Interviewer: The target is the photolyase/cryptochrome alpha/beta domain of deoxyribodipyrimidine photo-lyase from Buchnera aphidicola subsp. Baizongia pistaciae.

Target sequence: NVNLMWFRNDLRLSDNSALHFSCRNNASTVLALFIATPKQWERHCLAPKKKMLIYKNIVALKKKITELGIIFYYYESTDYLESTNYIIEFCKIHKVTSIFFNLEYEFYERQRDKIIKKKLKKNNIIINCFHDSVL

Starting minibinder: SVAREARDLAQAILDILEVLGLDSEGWRLTIVISIERMLKKLEKGSPAWNAHKRVQDGIKNGKSYETVVRLAEELLATVQ

All structures and binding outcomes here are computed predictions, not measurements.

Tell me whether L29K affects binding. Binder Leu29, in helix 2, has no lasting contact with the target.

Designer: It seems to: predicted binding improves, and this variant becomes the incumbent. Lys29 has no lasting contact either, while binder Leu20 shifts from target Val59 to Tyr55. The contacts don't clearly explain the gain.

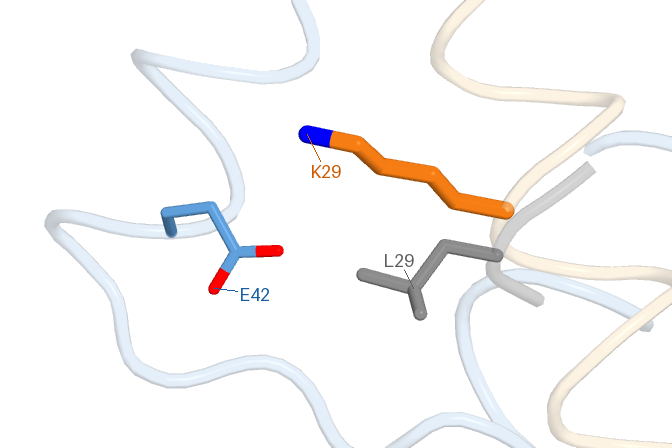
L29K is shown with target Glu42, with the old side chain gray, the new one orange and the target blue. In every panel, a dashed line is a polar contact in that particular model; the discussion ignores those that don't recur across predictions.

Interviewer: Binder Arg37, in helix 2, only grazes target Pro48. Report the expected outcome of R37D.

Designer: Likely comparable to the incumbent, which stays. Asp37 has no steady partner, so that light touch probably contributes little.

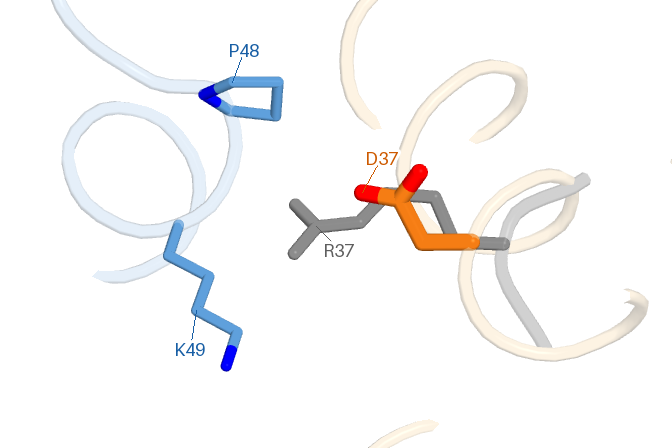
R37D is shown with target Pro48 and Lys49.

Interviewer: Binder Trp27, in helix 2, rests against target Met52 and Tyr55, with a backbone hydrogen bond to the latter. Rate W27K.

Designer: Neutral, most likely, so it isn't kept. Lys27 loses Met52 but retains both interactions with Tyr55. Its long hydrocarbon stem may partly stand in for the ring.

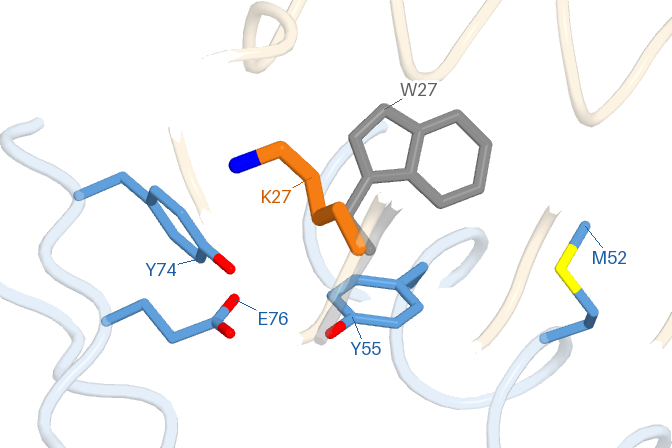
W27K is shown with target Met52, Tyr55, Tyr74 and Glu76.

Interviewer: How does W27I fare, replacing that same tryptophan on target Met52 and Tyr55?

Designer: It fares far better in the prediction and becomes the incumbent. Ile27 keeps both Tyr55 interactions and trades Met52 for target Tyr74, while binder Leu20 moves from target Tyr55 onto Ile58 and Val59. Leu20 shifts that way with Lys27 too, so the likelier cause is a compact, branched hydrophobic side chain fitting against both tyrosines.

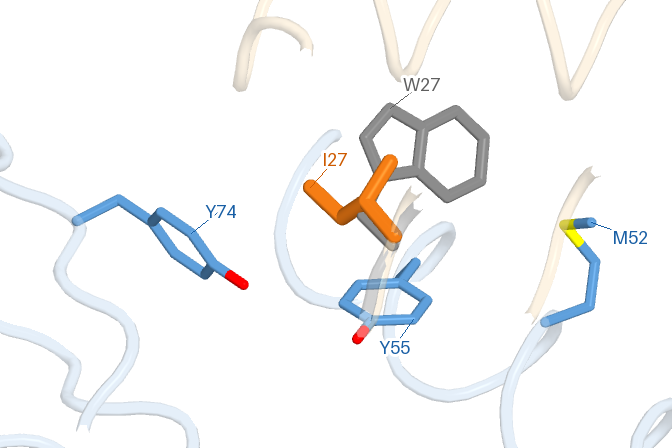
W27I is shown with target Met52, Tyr55 and Tyr74.

Interviewer: Binder Arg37 now lies against target Pro48. Tell me whether R37D affects binding in this setting.

Designer: It doesn't appear to in the model, so Arg37 stays. Asp37 only brushes Pro48, and binder Lys41 comes near the like charge of target Lys49, apparently at little net cost.

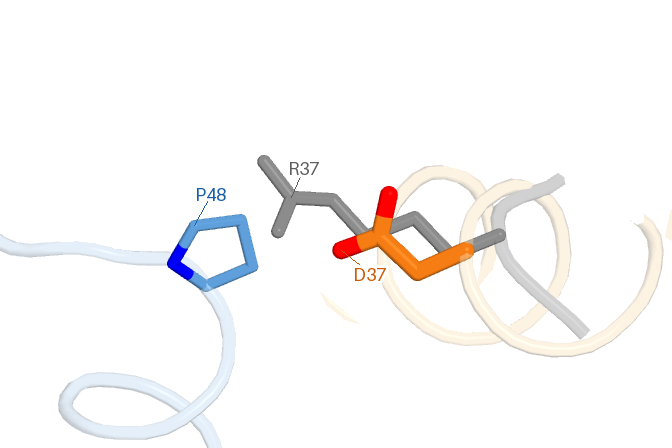
R37D is shown with target Pro48.

Interviewer: Binder Asp15, in helix 1, lightly touches target Val59 and Lys63. What is the expected outcome of D15W?

Designer: Likely impaired, so it is dropped. Trp15 packs against target Val59 and Ala60, and binder Ser34 reaches target Met52, but added contact needn't help. Losing a negative charge near Lys63 may outweigh it.

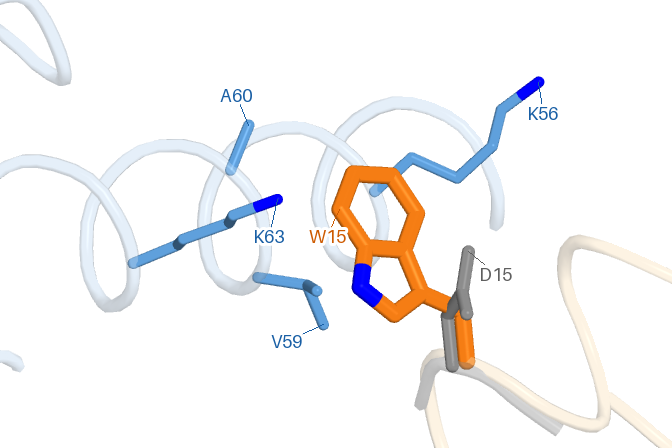
D15W is shown with target Lys56, Val59, Ala60 and Lys63.

Interviewer: Binder Leu20, in helix 1, nestles against target Ile58, Val59 and Tyr74. Rate L20W.

Designer: Very harmful, most likely, and Leu20 stays. The variant can't be placed reliably on the target, so there are no new contacts to read. Tryptophan is plausibly too bulky for this hydrophobic patch.

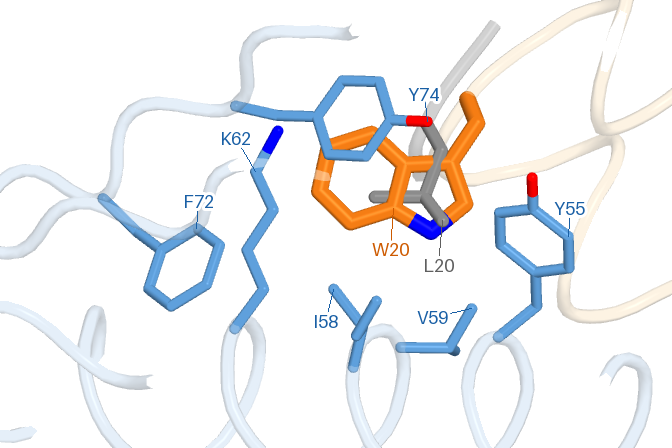
L20W is shown with target Tyr55, Ile58, Val59, Lys62, Phe72 and Tyr74.

Interviewer: Binder Val19, in helix 1, contacts target Val59 and Lys62, with a backbone hydrogen bond to that lysine. How does V19I fare?

Designer: About equally, by prediction, so the incumbent stands. Ile19 keeps those interactions and also reaches target Lys63. There seems to be room for an extra methyl group but little reward.

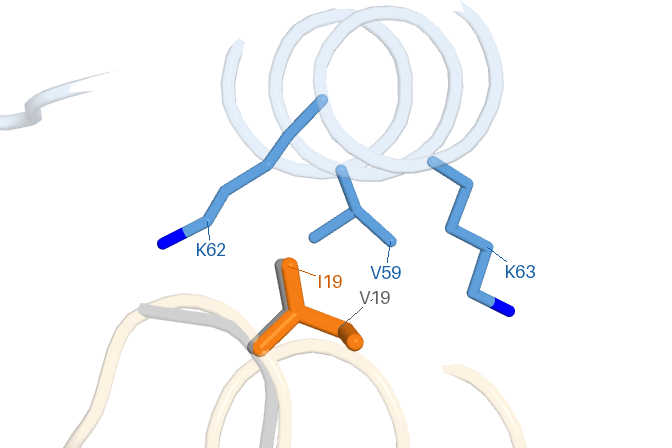
V19I is shown with target Val59, Lys62 and Lys63.

Interviewer: Binder Glu43 sits in a loop, without a steady target partner. Tell me whether E43P affects binding.

Designer: It isn't predicted to, and it isn't kept. Pro43 also stays off the interface, and the loop presumably tolerates its stiffer backbone.

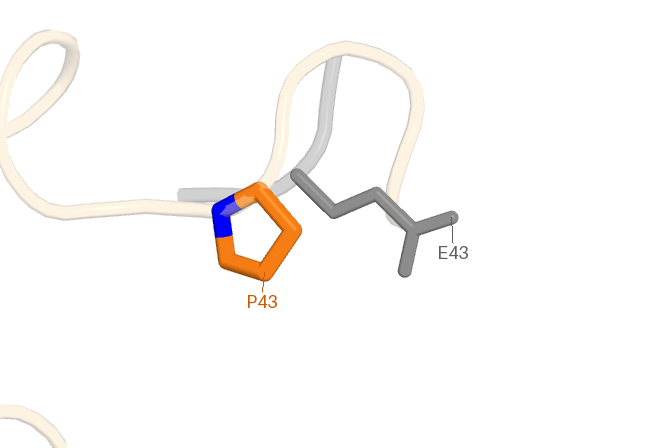
E43P is shown with no target residue close enough to draw.

Interviewer: Report the expected outcome of L20I, at the binder leucine touching target Ile58, Val59 and Tyr74.

Designer: Likely impaired, so leucine remains. Ile20 has the same partners, but binder Arg37 leaves target Pro48 and approaches the like charge of target Lys49. Branching closer to the backbone may alter how the binder sits.

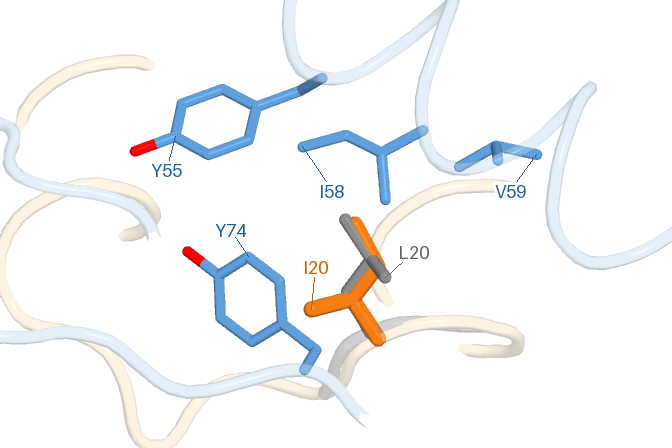
L20I is shown with target Tyr55, Ile58, Val59 and Tyr74.

Interviewer: Binder Ile33, in helix 2, leans on target Pro48. Rate I33E.

Designer: Slightly beneficial, most likely, and it joins the incumbent. Glu33 forms a salt bridge with target Lys51, and binder Lys29 now forms one with target Glu42. Glu33 also lies near Glu42, and their repulsion may limit the gain.

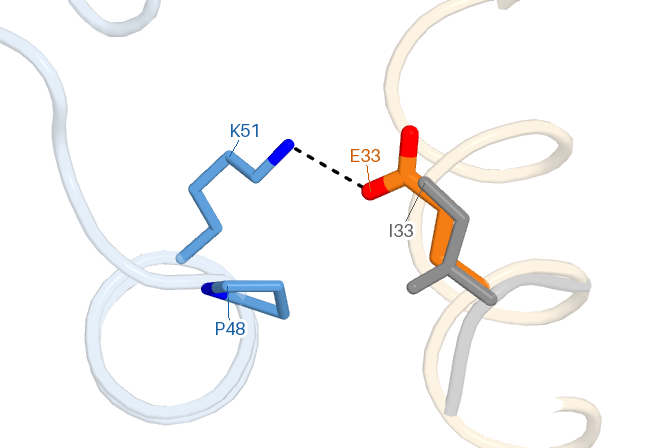
I33E is shown with target Pro48 and Lys51.

Interviewer: With Glu33 in place, binder Leu20 still touches target Ile58, Val59 and Tyr74. How does L20I fare now?

Designer: Probably worse, though the prediction is less certain, and it isn't adopted. Ile20 keeps those partners, but binder Lys29 loses its bridge to target Glu42, and binder Arg37 comes off target Pro48. Again, a local change of shape may carry across the interface.

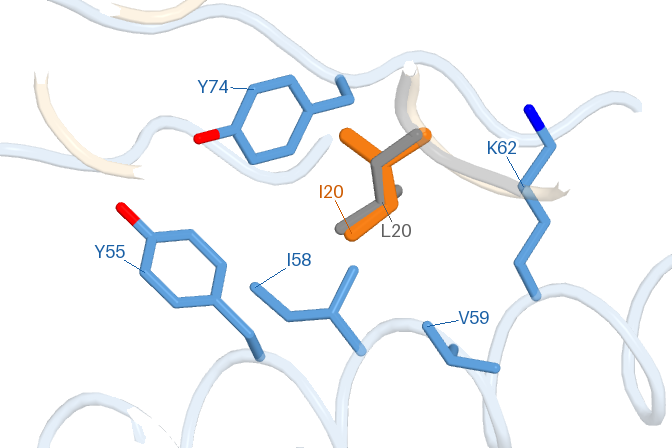
L20I is shown with target Tyr55, Ile58, Val59, Lys62 and Tyr74.

Interviewer: Tell me whether L20F, facing that same hydrophobic patch, affects binding.

Designer: It seems to: predicted binding weakens sharply, so it is dropped. Phe20 reaches the same residues, but backbone hydrogen bonds vanish between binder Glu25 and target Glu76, and between binder Ile27 and target Tyr55. The ring may wedge the start of helix 2 away.

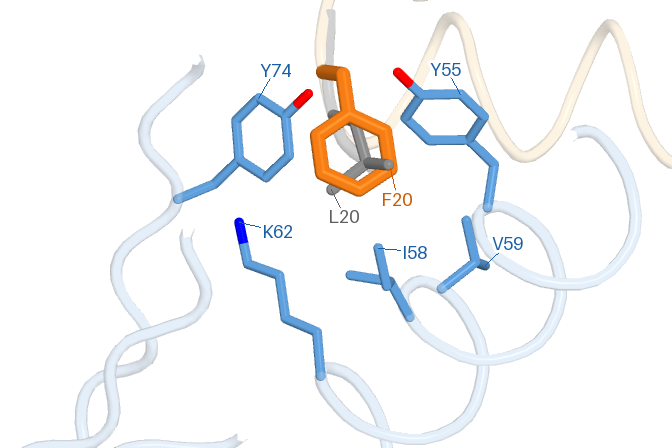
L20F is shown with target Tyr55, Ile58, Val59, Lys62 and Tyr74.

Interviewer: And the expected outcome of L20D, replacing the leucine on target Ile58, Val59 and Tyr74?

Designer: Likely much impaired, leaving the incumbent unchanged. Asp20 keeps only Tyr74, and binder Val19 slides from target Val59 and Lys62 to Ile58 and Tyr74. A short, charged side chain probably covers this patch poorly and is costly to strip of water.

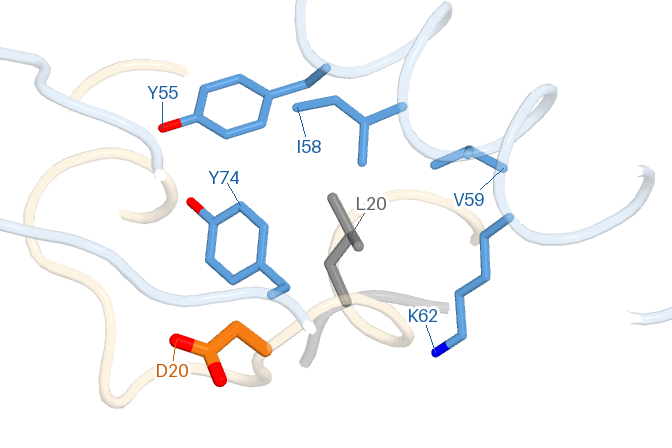
L20D is shown with target Tyr55, Ile58, Val59, Lys62 and Tyr74.

Interviewer: Binder Ser24, in the loop before helix 2, touches target Glu76 and hydrogen-bonds to it. Rate S24R.

Designer: Harmful, most likely, so serine stays. Arg24 lies against target Tyr74 and Glu76 without that bond, and binder Glu25 and Ile27 lose their backbone bonds to the target. Although arginine's charge complements Glu76, this turn seems to need something small.

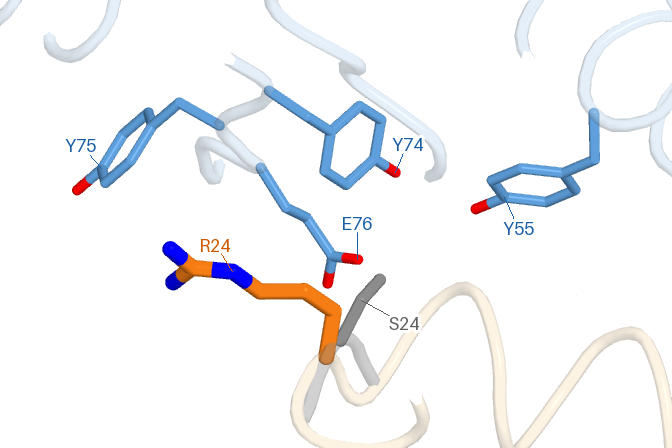
S24R is shown with target Tyr55, Tyr74, Tyr75 and Glu76.

Interviewer: Binder Asp15 now just skims target Val59. How does D15F fare?

Designer: It fares far worse in the prediction and is discarded. Phe15 merely brushes target Val59 and Lys63, so the contacts don't explain a drop this large. As with tryptophan, losing the acid near Lys63 may contribute.

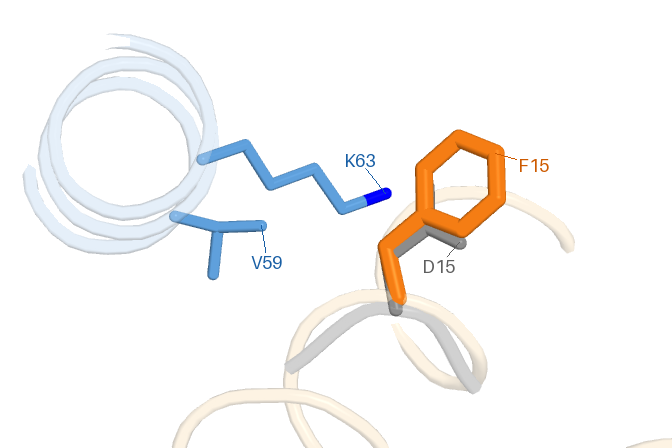
D15F is shown with target Val59 and Lys63.

Interviewer: Binder Arg37 still rests on target Pro48. Tell me whether R37D affects binding now that the binder carries Glu33.

Designer: It seems to: predicted binding improves slightly, making this the incumbent. Asp37 hardly reaches Pro48 and gains no contact. An acid may suit nearby target Lys49, but the mutation is neutral in both earlier settings, so any benefit looks small and dependent on context.

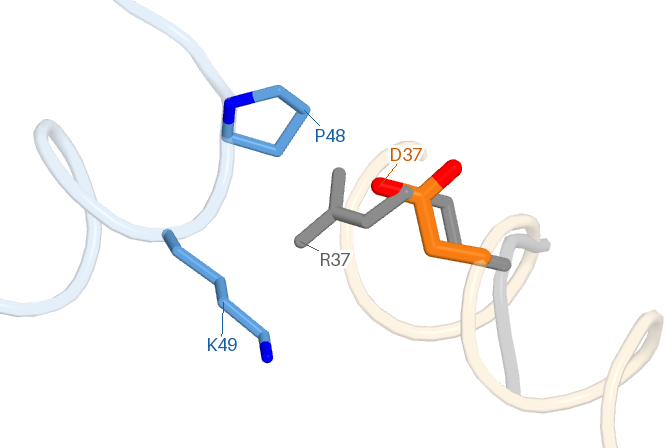
R37D is shown with target Pro48 and Lys49.

Interviewer: Binder Ala12, in helix 1, sits against target Lys56. Report the expected outcome of A12F.

Designer: Likely impaired, so alanine stays. Phe12 still contacts Lys56, and binder Val19 gains target Lys63. No lost contact explains it, though the ring may fit awkwardly where a methyl suffices.

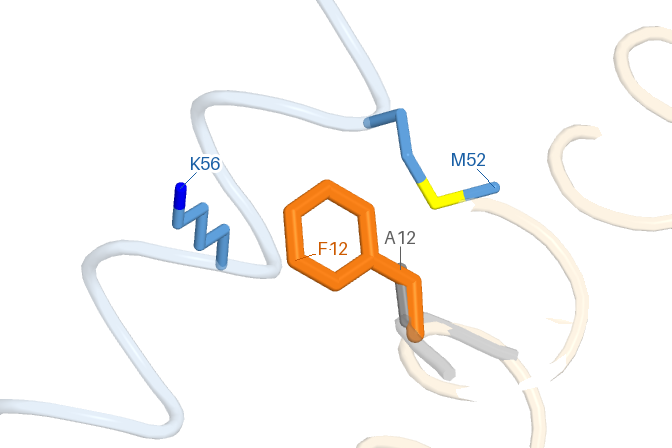
A12F is shown with target Met52 and Lys56.

Interviewer: Binder Thr30, in helix 2, meets target Lys51, Met52 and Tyr55. Rate T30F.

Designer: Neutral, most likely, and it isn't kept. Phe30 holds the same partners. Binder Ala12 leaves target Lys56 for Met52, which binder Ile16 loses, and binder Glu25 loses its backbone bond to target Glu76. The interface seems to absorb the ring by rearranging.

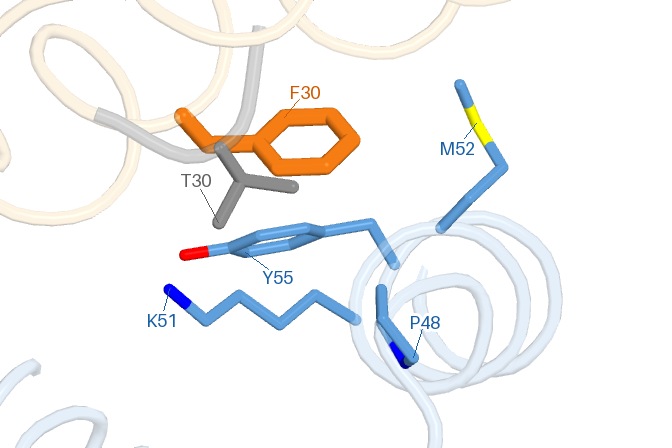
T30F is shown with target Pro48, Lys51, Met52 and Tyr55.

Interviewer: Which design comes out best overall?

Designer: The one carrying W27I+L29K+I33E+R37D. It is predicted to bind far better than the start, with a confidently modelled interface.

Its sequence: SVAREARDLAQAILDILEVLGLDSEGIRKTIVESIEDMLKKLEKGSPAWNAHKRVQDGIKNGKSYETVVRLAEELLATVQ

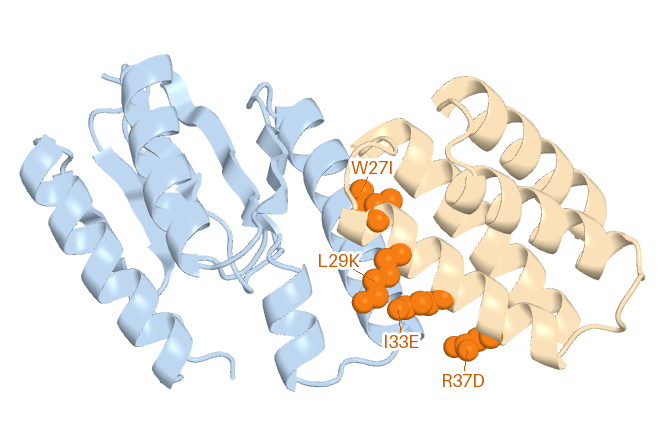
The whole final complex is shown with the target pale blue, the binder pale orange and the side chains that differ from the start as orange spheres.

Interviewer: What does this target want from a binder?

Designer: The predictions favor a closely fitted aliphatic center: binder Leu20 on target Ile58, Val59 and Tyr74, and binder Ile27 against target Tyr55 and Tyr74. The binder's Ala12, Ile16, Val19 and Thr30 pack around it, with positions 19 and 30 accepting larger side chains for no clear gain.

They also favor a small hydrogen-bonding residue at binder position 24, which seems to let the backbone of residues 25 to 27 bond to target Tyr55 and Glu76. At the edge, complementary charges appear useful: binder Lys29 with target Glu42, binder Glu33 with target Lys51 and, more tentatively, an acid at binder position 37.

They disfavor aromatic rings at binder positions 12 and 15 and arginine at 24. Position 20 looks especially demanding: aromatics and aspartate are predicted to cost heavily, and even isoleucine falls short of leucine.